The target was a WYL domain-containing protein from Cohnella.

Target sequence (residues cited without a prefix): MSIEKCIGRIVDIIYQDSKGIITKRQINVYRIADGKVRAFDTAKQSFRSLSISGILAIQPVGRYVG

Starting antibody Fv (heavy chain H: and light chain L:, each numbered sequentially): VH: QVHLQQSGAELMKPGASVKISCKATGYSIKNSAFEWVKQRPGHGLEWLGEILAYDGDAHYNEKFKGKATFTTDTSSNTAYMQLSSLTSEDSAVYYCSRAHGILIMNYWGQGTSVTVSS VL: DIVMTQATPSIPVTPGESVSISCRSNKSLVNYDGNEVLYWFLQRPGQSPRLLIFRISNRASGVPDRFSGSGSGTAFTLRISRVEAADVGIYFCLQIGTDGNTFGAGTKLELK

Predicted structure:
Amino acid sequence: MSIEKCIGRIVDIIYQDSKGIITKRQINVYRIADGKVRAFDTAKQSFRSLSISGILAIQPVGRYVG
Amino acid sequence: QVHLQQSGAELMKPGASVKISCKATGYSIKNSAFEWVKQRPGHGLEWLGEILAYDGDAHYNEKFKGKATFTTDTSSNTAYMQLSSLTSEDSAVYYCSRAHGILIMNYWGQGTSVTVSS
Amino acid sequence: DIVMTQATPSIPVTPGESVSISCRSNKSLVNYDGNEVLYWFLQRPGQSPRLLIFRISNRASGVPDRFSGSGSGTAFTLRISRVEAADVGIYFCLQIGTDGNTFGAGTKLELK
Repeated sequence: MSIEKCIGRIVDIIYQDSKGIITKRQINVYRIADGKVRAFDTAKQSFRSLSISGILAIQPVGRYVG
Repeated sequence: QVHLQQSGAELMKPGASVKISCKATGYSIKNSAFEWVKQRPGHGLEWLGEILAYDGDAHYNEKFKGKATFTTDTSSNTAYMQLSSLTSEDSAVYYCSRAHGILIMNYWGQGTSVTVSS
Repeated sequence: DIVMTQATPSIPVTPGESVSISCRSNKSLVNYDGNEVLYWFLQRPGQSPRLLIFRISNRASGVPDRFSGSGSGTAFTLRISRVEAADVGIYFCLQIGTDGNTFGAGTKLELK
């Protein structure tokens, strides 16, 4: 599963940041550009720009929501 | 209660630069993104790009790279767009719009008219 | 690049009529899982655009159910049942895509 297939979906990801810290995040994928995923993080209620290379695993969450 | 208030109309000379502000009230901008849109008669609406207020990460429509520059200032709860090297093609109404959650462009500023004299 | 075409620049209507506004793309907007991101906006005279429909068929908050959206692939439609005087203005479609966002040129709805 590639993150490019998840535009407009809510997904759970395993994410490693630039400091090597690994977290689980639930995001609504908005745009993929310039090697980054622009997403709304549902727990933080905030937009984030995530590196595609930091995404270690992806699982779609439930049914598609708009 | 969410509101976007843009700066007033600008009359500019060719070659100048202009900076348009978009002040948000009713929420903190740090968790949102801003979309910028240009409207000219006969050309419809054109998306200029977007900026994430959290870290200032911006993505520009390729057509407007080098023309438009986006910034935010979370202490004043305001987004900005600067247009450089103005020509008559830049005469338009410019809108800011909010993105938050699953929606983009559900809140719009009132628009800022920029007129570049010939 | 994605180009959005609204072939009809103006539609005259009588209040109470139903009308359909078309928007077409030059490339299929079908994405992963058929998840097209296609929005509709209304701009009334002298006002900013207002979001009506998001993701093809979902009405934004406060939008009456006489507005409905449909379509897939390259062809999309906004239908307005029982047109009212308040519905006059310019209707724009918008595609939201990886490389950027593209508006259609607009379709003006006007009373005859």

All structures and binding effects described here were predicted by computation, and none was measured in a laboratory.

Step 1 made the change L:D99S in CDR-L3, which was predicted to strengthen binding. Both aspartate and serine only grazed R31, while H:E50 and H:D57 lost contacts with R38, so the contacts did not explain the gain. This design became the parent.

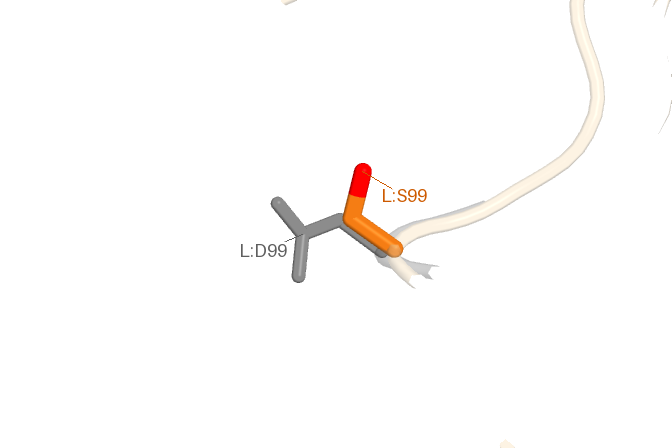
L:D99S, with no target residue near enough to draw; close-ups show old side chains in gray, new ones in orange and target residues in blue. Dashes in these pictures mark polar contacts in a single prediction; the text goes by what most predictions agree on, which may be fewer bonds.

Step 2 tried L:Y32G in CDR-L1, and predicted affinity stayed about the same. The tyrosine had only brushed K5, and glycine made no steady contact, suggesting that the ring contributed little. The parent was kept.

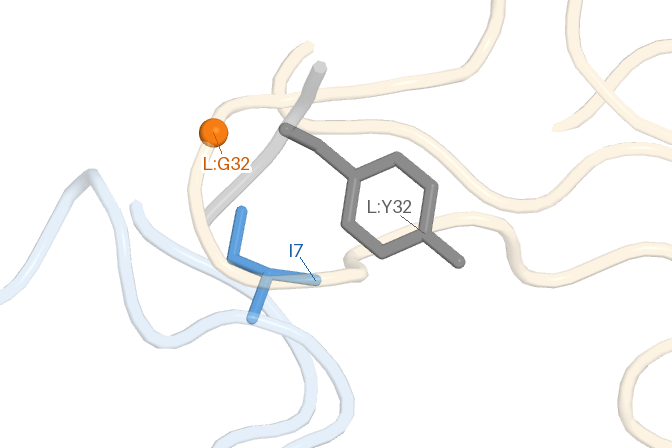
L:Y32G beside I7.

Step 3 paired L:G34E in CDR-L1 with L:R55I in CDR-L2. Predicted affinity decreased. The glutamate formed a salt bridge with R63 where glycine had made no steady contact, and isoleucine lay against Y64 where arginine had skimmed G8 and N28. These added contacts did not account for the loss, although exposed salt bridges often repay little of the cost of shedding water. Neither change was kept.

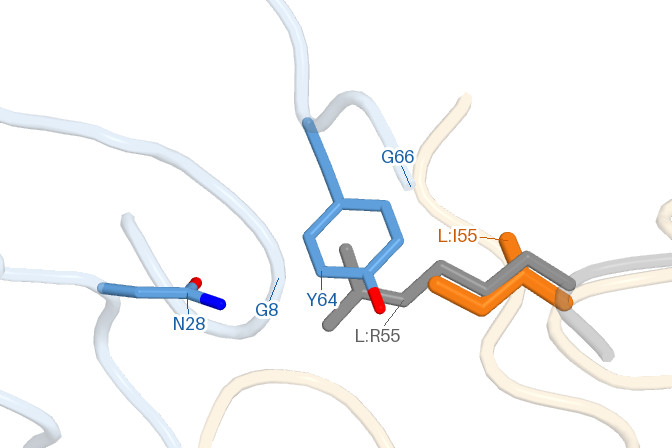
L:R55I with G8, N28, Y64 and G66.

In step 4, H:S32E in CDR-H1 and H:L52G in CDR-H2 were together predicted to weaken binding greatly. H:L52 had nestled against R38, F47, R48 and S49, whereas glycine hardly reached R38. That residue also traded its salt bridge with H:D57 for bridges with H:E50 and H:D55. Serine and glutamate at H:32 both made only marginal contact with F47. Lost leucine packing seemed the likelier cause, though the changes were not tested separately. The parent stood.

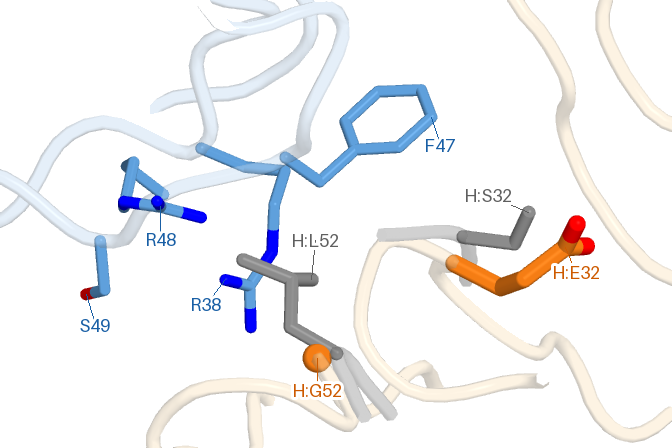
H:L52G and H:S32E with R38, F47, R48 and S49.

Step 5 combined H:E50Q in CDR-H2 with H:I104Y in CDR-H3, and predicted affinity fell sharply. H:E50 had packed against Y30 and R31, hydrogen-bonding to the first and forming a salt bridge with the second. Neutral glutamine was left with faint contacts to R31 and R38. H:Y104 kept the isoleucine's contact with Y30 and added a hydrogen bond to R31, while the H:G101 backbone bonded to Y30 and L:Y32 met P60. Losing a negative charge among the target's arginines probably outweighed these additions, but the bulky tyrosine could have shared the blame. Both changes were dropped.

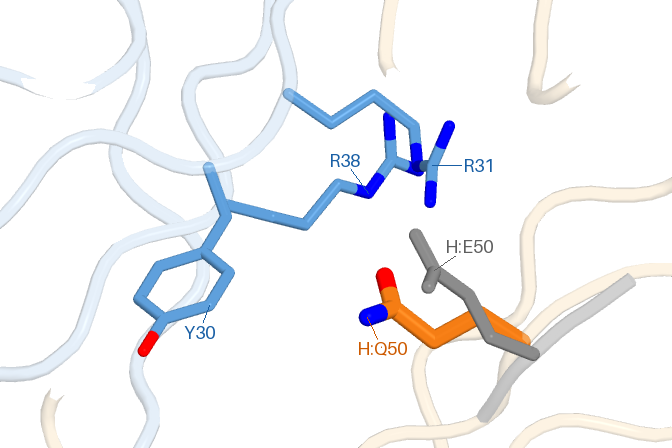
H:E50Q with Y30, R31 and R38.

Step 6 introduced H:A33I in CDR-H1, H:L52I in CDR-H2 and H:A99T in CDR-H3, a set predicted to strengthen binding. H:I33 reached Y30 as well as F47, which alanine had already touched. H:I52 retained the leucine's contacts with R38, F47 and S49 but gave up R48, and H:T99 stayed against F47. Elsewhere, L:I96 settled against Y30, H:E50 lost packing with R31, and R38 regained its salt bridge with H:E50 and a backbone hydrogen bond from H:D57. Larger, branched side chains plausibly filled the space around the target's aromatic rings better than alanines, though no single change could be credited. All three were carried forward.

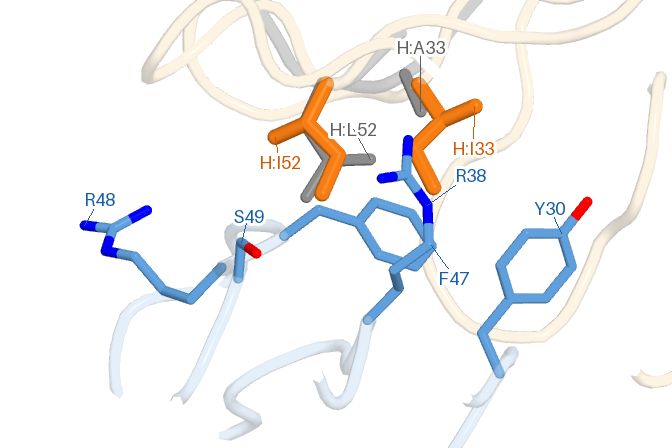
H:L52I and H:A33I with Y30, R38, F47, R48 and S49.

With H:I104L in CDR-H3 and L:T98H in CDR-L3, step 7 left predicted affinity essentially unchanged. Leucine covered Y30 as isoleucine had. The histidine turned threonine's glancing contacts into packing against I7 and I32 and a hydrogen bond to the I32 backbone, yet the pair brought no net benefit. The parent was retained.

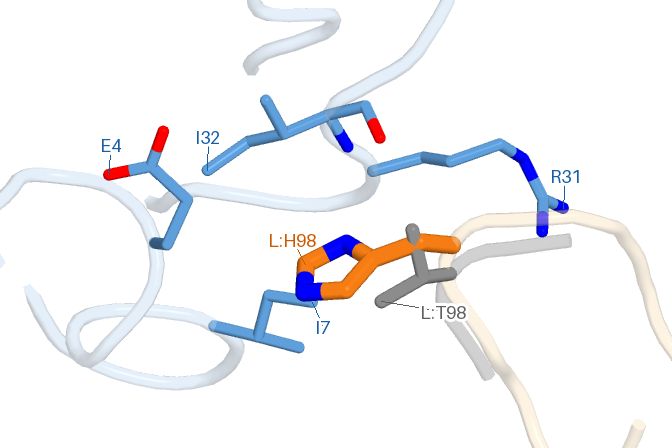
L:T98H with E4, I7, R31 and I32.

Step 8 made L:G97L and L:N101S, both in CDR-L3, and predicted affinity increased. The glycine's backbone hydrogen bond to R31 disappeared, and leucine just reached I7. Serine preserved the asparagine's hydrogen bond to R31. In the heavy chain, H:E50 gained packing with R31 and R38, and H:D57 formed a salt bridge with K36. The benefit may therefore have been indirect, with the altered loop letting CDR-H2 sit better against these basic residues. This became the new parent.

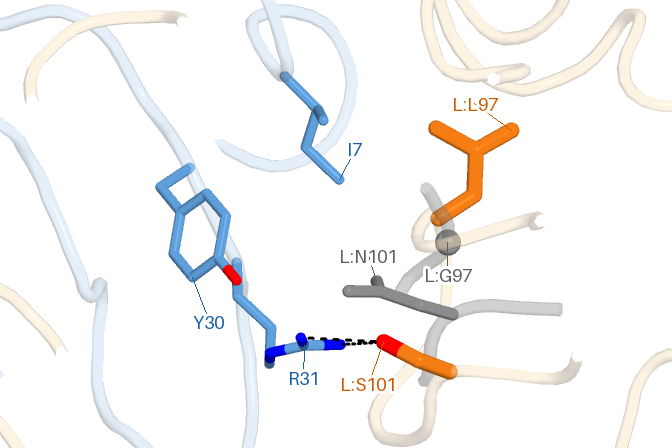
L:N101S and L:G97L with I7, Y30 and R31.

Step 9 restored the original CDR-L3 aspartate through L:S99D, with no appreciable effect on predicted binding. Serine had lightly touched R31, I32 and A33, while aspartate rested against A33. The advantage of serine in step 1 apparently depended on its surroundings, which had since changed. L:S99 stayed in the parent.

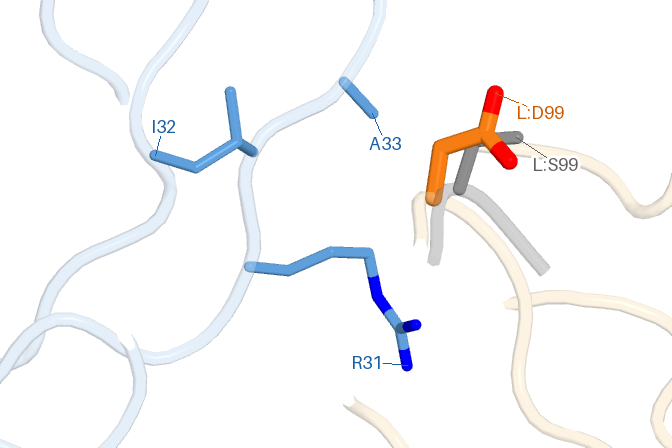
L:S99D with R31, I32 and A33.

In step 10, the CDR-L3 changes L:T98S and L:G100T were predicted to strengthen binding. L:S98 kept the backbone hydrogen bond to R31 that threonine made in the parent, and L:T100 was as peripheral to R31 as glycine had been. The contacts offered no explanation, although replacing a flexible glycine might have steadied the loop. Both changes were adopted.

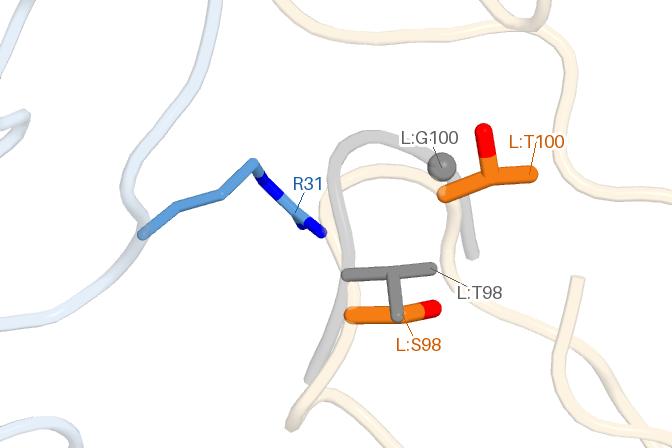
L:T98S and L:G100T near R31.

Step 11 tested H:D57N in CDR-H2, and predicted affinity held roughly level. Asparagine lost the aspartate's salt bridges with K36 and R38 and its hydrogen bond to S49. It still packed against S49, kept the backbone hydrogen bond to R38 and bonded to that arginine through its side chain too. A neutral polar group of similar shape thus seemed sufficient here. The parent kept its aspartate.

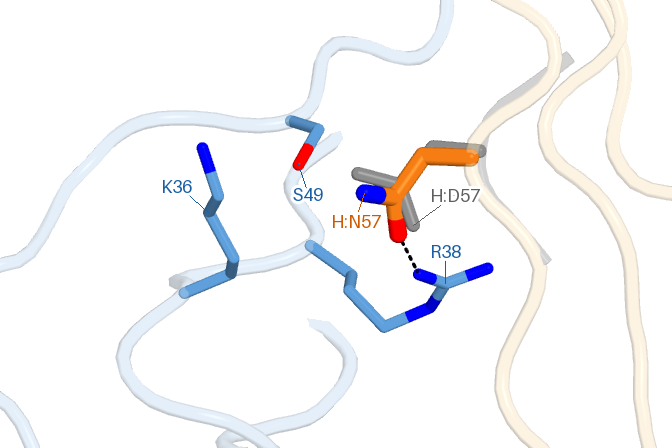
H:D57N with K36, R38 and S49.

Step 12 joined H:G101P in CDR-H3 with L:Y32G in CDR-L1. Binding was predicted to be about as strong as the parent's. Proline pressed against F40, where glycine had only skirted N28, F40 and F47. Removing the tyrosine cost its packing with R9 and left a faint contact with K5, which L:N31 now leaned against. Gains and losses may have cancelled, or each may have mattered little. Neither change was carried forward.

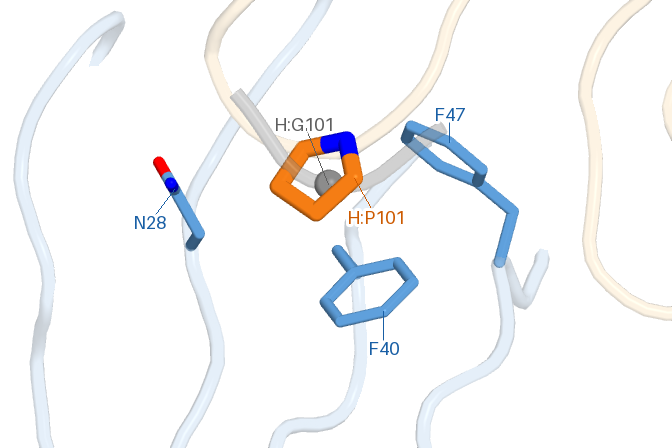
H:G101P with N28, F40 and F47.

Step 13 placed H:G101P and H:I104P together in CDR-H3, and predicted affinity hardly moved. H:P101 made firmer contact with F40 and F47 than glycine had, H:P104 took over the isoleucine's contact with Y30, and L:R55 bonded to the G8 backbone. However, H:E50 lost its hydrogen bond and packing with Y30, and H:H100 came away from F40. The prolines seemed to redistribute contacts without improving the overall fit, and the parent remained.

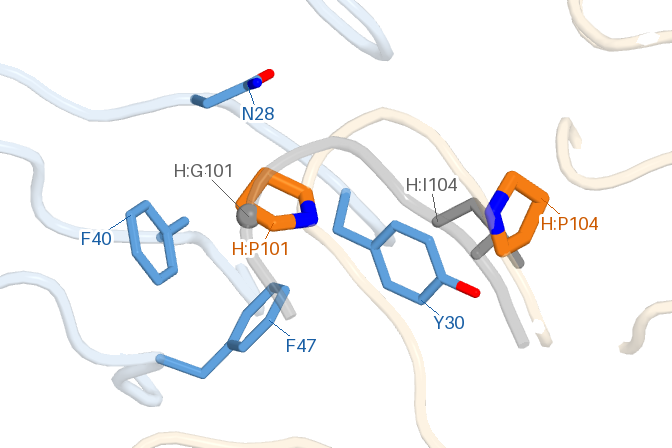
H:G101P and H:I104P with N28, Y30, F40 and F47.

Step 14 made the single change L:I96F in CDR-L3, which was predicted to weaken binding. Isoleucine had packed against Y30, while phenylalanine contacted both Y30 and R31, and L:R55 gained a hydrogen bond to the G8 backbone. Despite the extra contacts, the rigid ring may have been too bulky for the space beside these residues. The change was discarded.

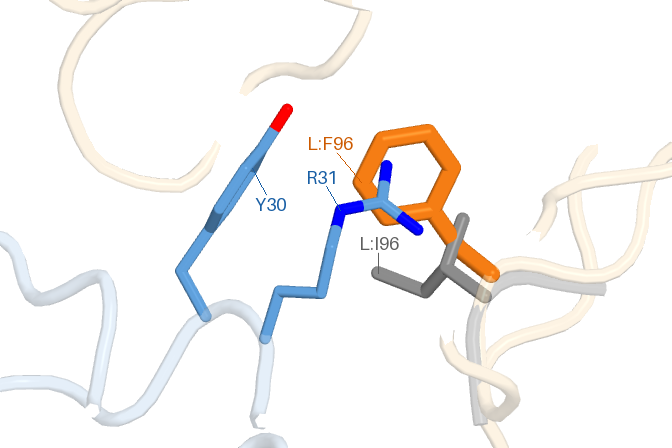
L:I96F with Y30 and R31.

For step 15, L:Y32F in CDR-L1 accompanied L:I96M in CDR-L3, and predicted affinity was much the same. Phenylalanine lay against K5 where tyrosine had met R9, methionine preserved the contact with Y30, and L:R55 again bonded to the G8 backbone. A flexible chain at L:96 apparently fitted where a ring had not. The parent was left as it was.

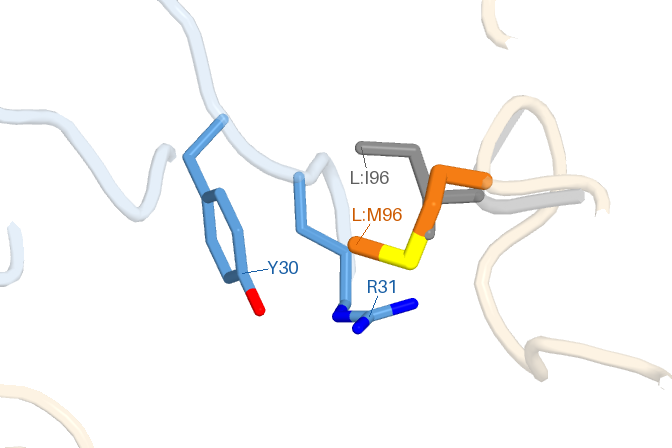
L:I96M with Y30 and R31.

The best design overall came from step 10. It carried H:A33I, H:L52I, H:A99T, L:G97L, L:T98S, L:D99S, L:G100T and L:N101S. Its interface was modelled with confidence, and its predicted binding was much stronger than that of the starting design.

Final sequence: VH: QVHLQQSGAELMKPGASVKISCKATGYSIKNSIFEWVKQRPGHGLEWLGEIIAYDGDAHYNEKFKGKATFTTDTSSNTAYMQLSSLTSEDSAVYYCSRTHGILIMNYWGQGTSVTVSS VL: DIVMTQATPSIPVTPGESVSISCRSNKSLVNYDGNEVLYWFLQRPGQSPRLLIFRISNRASGVPDRFSGSGSGTAFTLRISRVEAADVGIYFCLQILSSTSTFGAGTKLELK

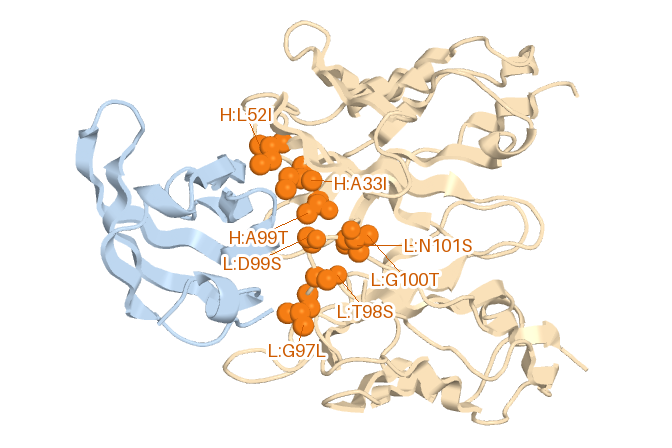
The final complex, with the target in pale blue, the binder in pale orange and side chains that differ from the start as orange spheres.

Taken together, the predictions favored a binder that gripped the target's strands around Y30, R31, R38 and F47. The aromatic residues were well served by branched side chains at H:33, H:52 and H:99, and by aliphatic ones at H:104 and L:96. The arginines suited a glutamate at H:50, with either aspartate or asparagine at H:57 beside R38. In CDR-L3, the favored combination put leucine at L:97 against I7 and small polar residues at L:98 through L:101, with L:S98 and L:S101 hydrogen-bonding to R31. Untested contacts, including H:N31 with S46 and F47 and H:E35 with Y30, were present in both the starting and final models. L:32, at the rim, tolerated both glycine and phenylalanine.

The predictions argued against phenylalanine at L:96 and against the pairing of L:G34E with L:R55I. The largest predicted losses came with removing the side chain at H:52 or the charge at H:50, though each was tried only alongside another change. Extra contacts alone were a poor guide, and the predictions favored preserving the central packing and charge pairing while adjusting the fit around them.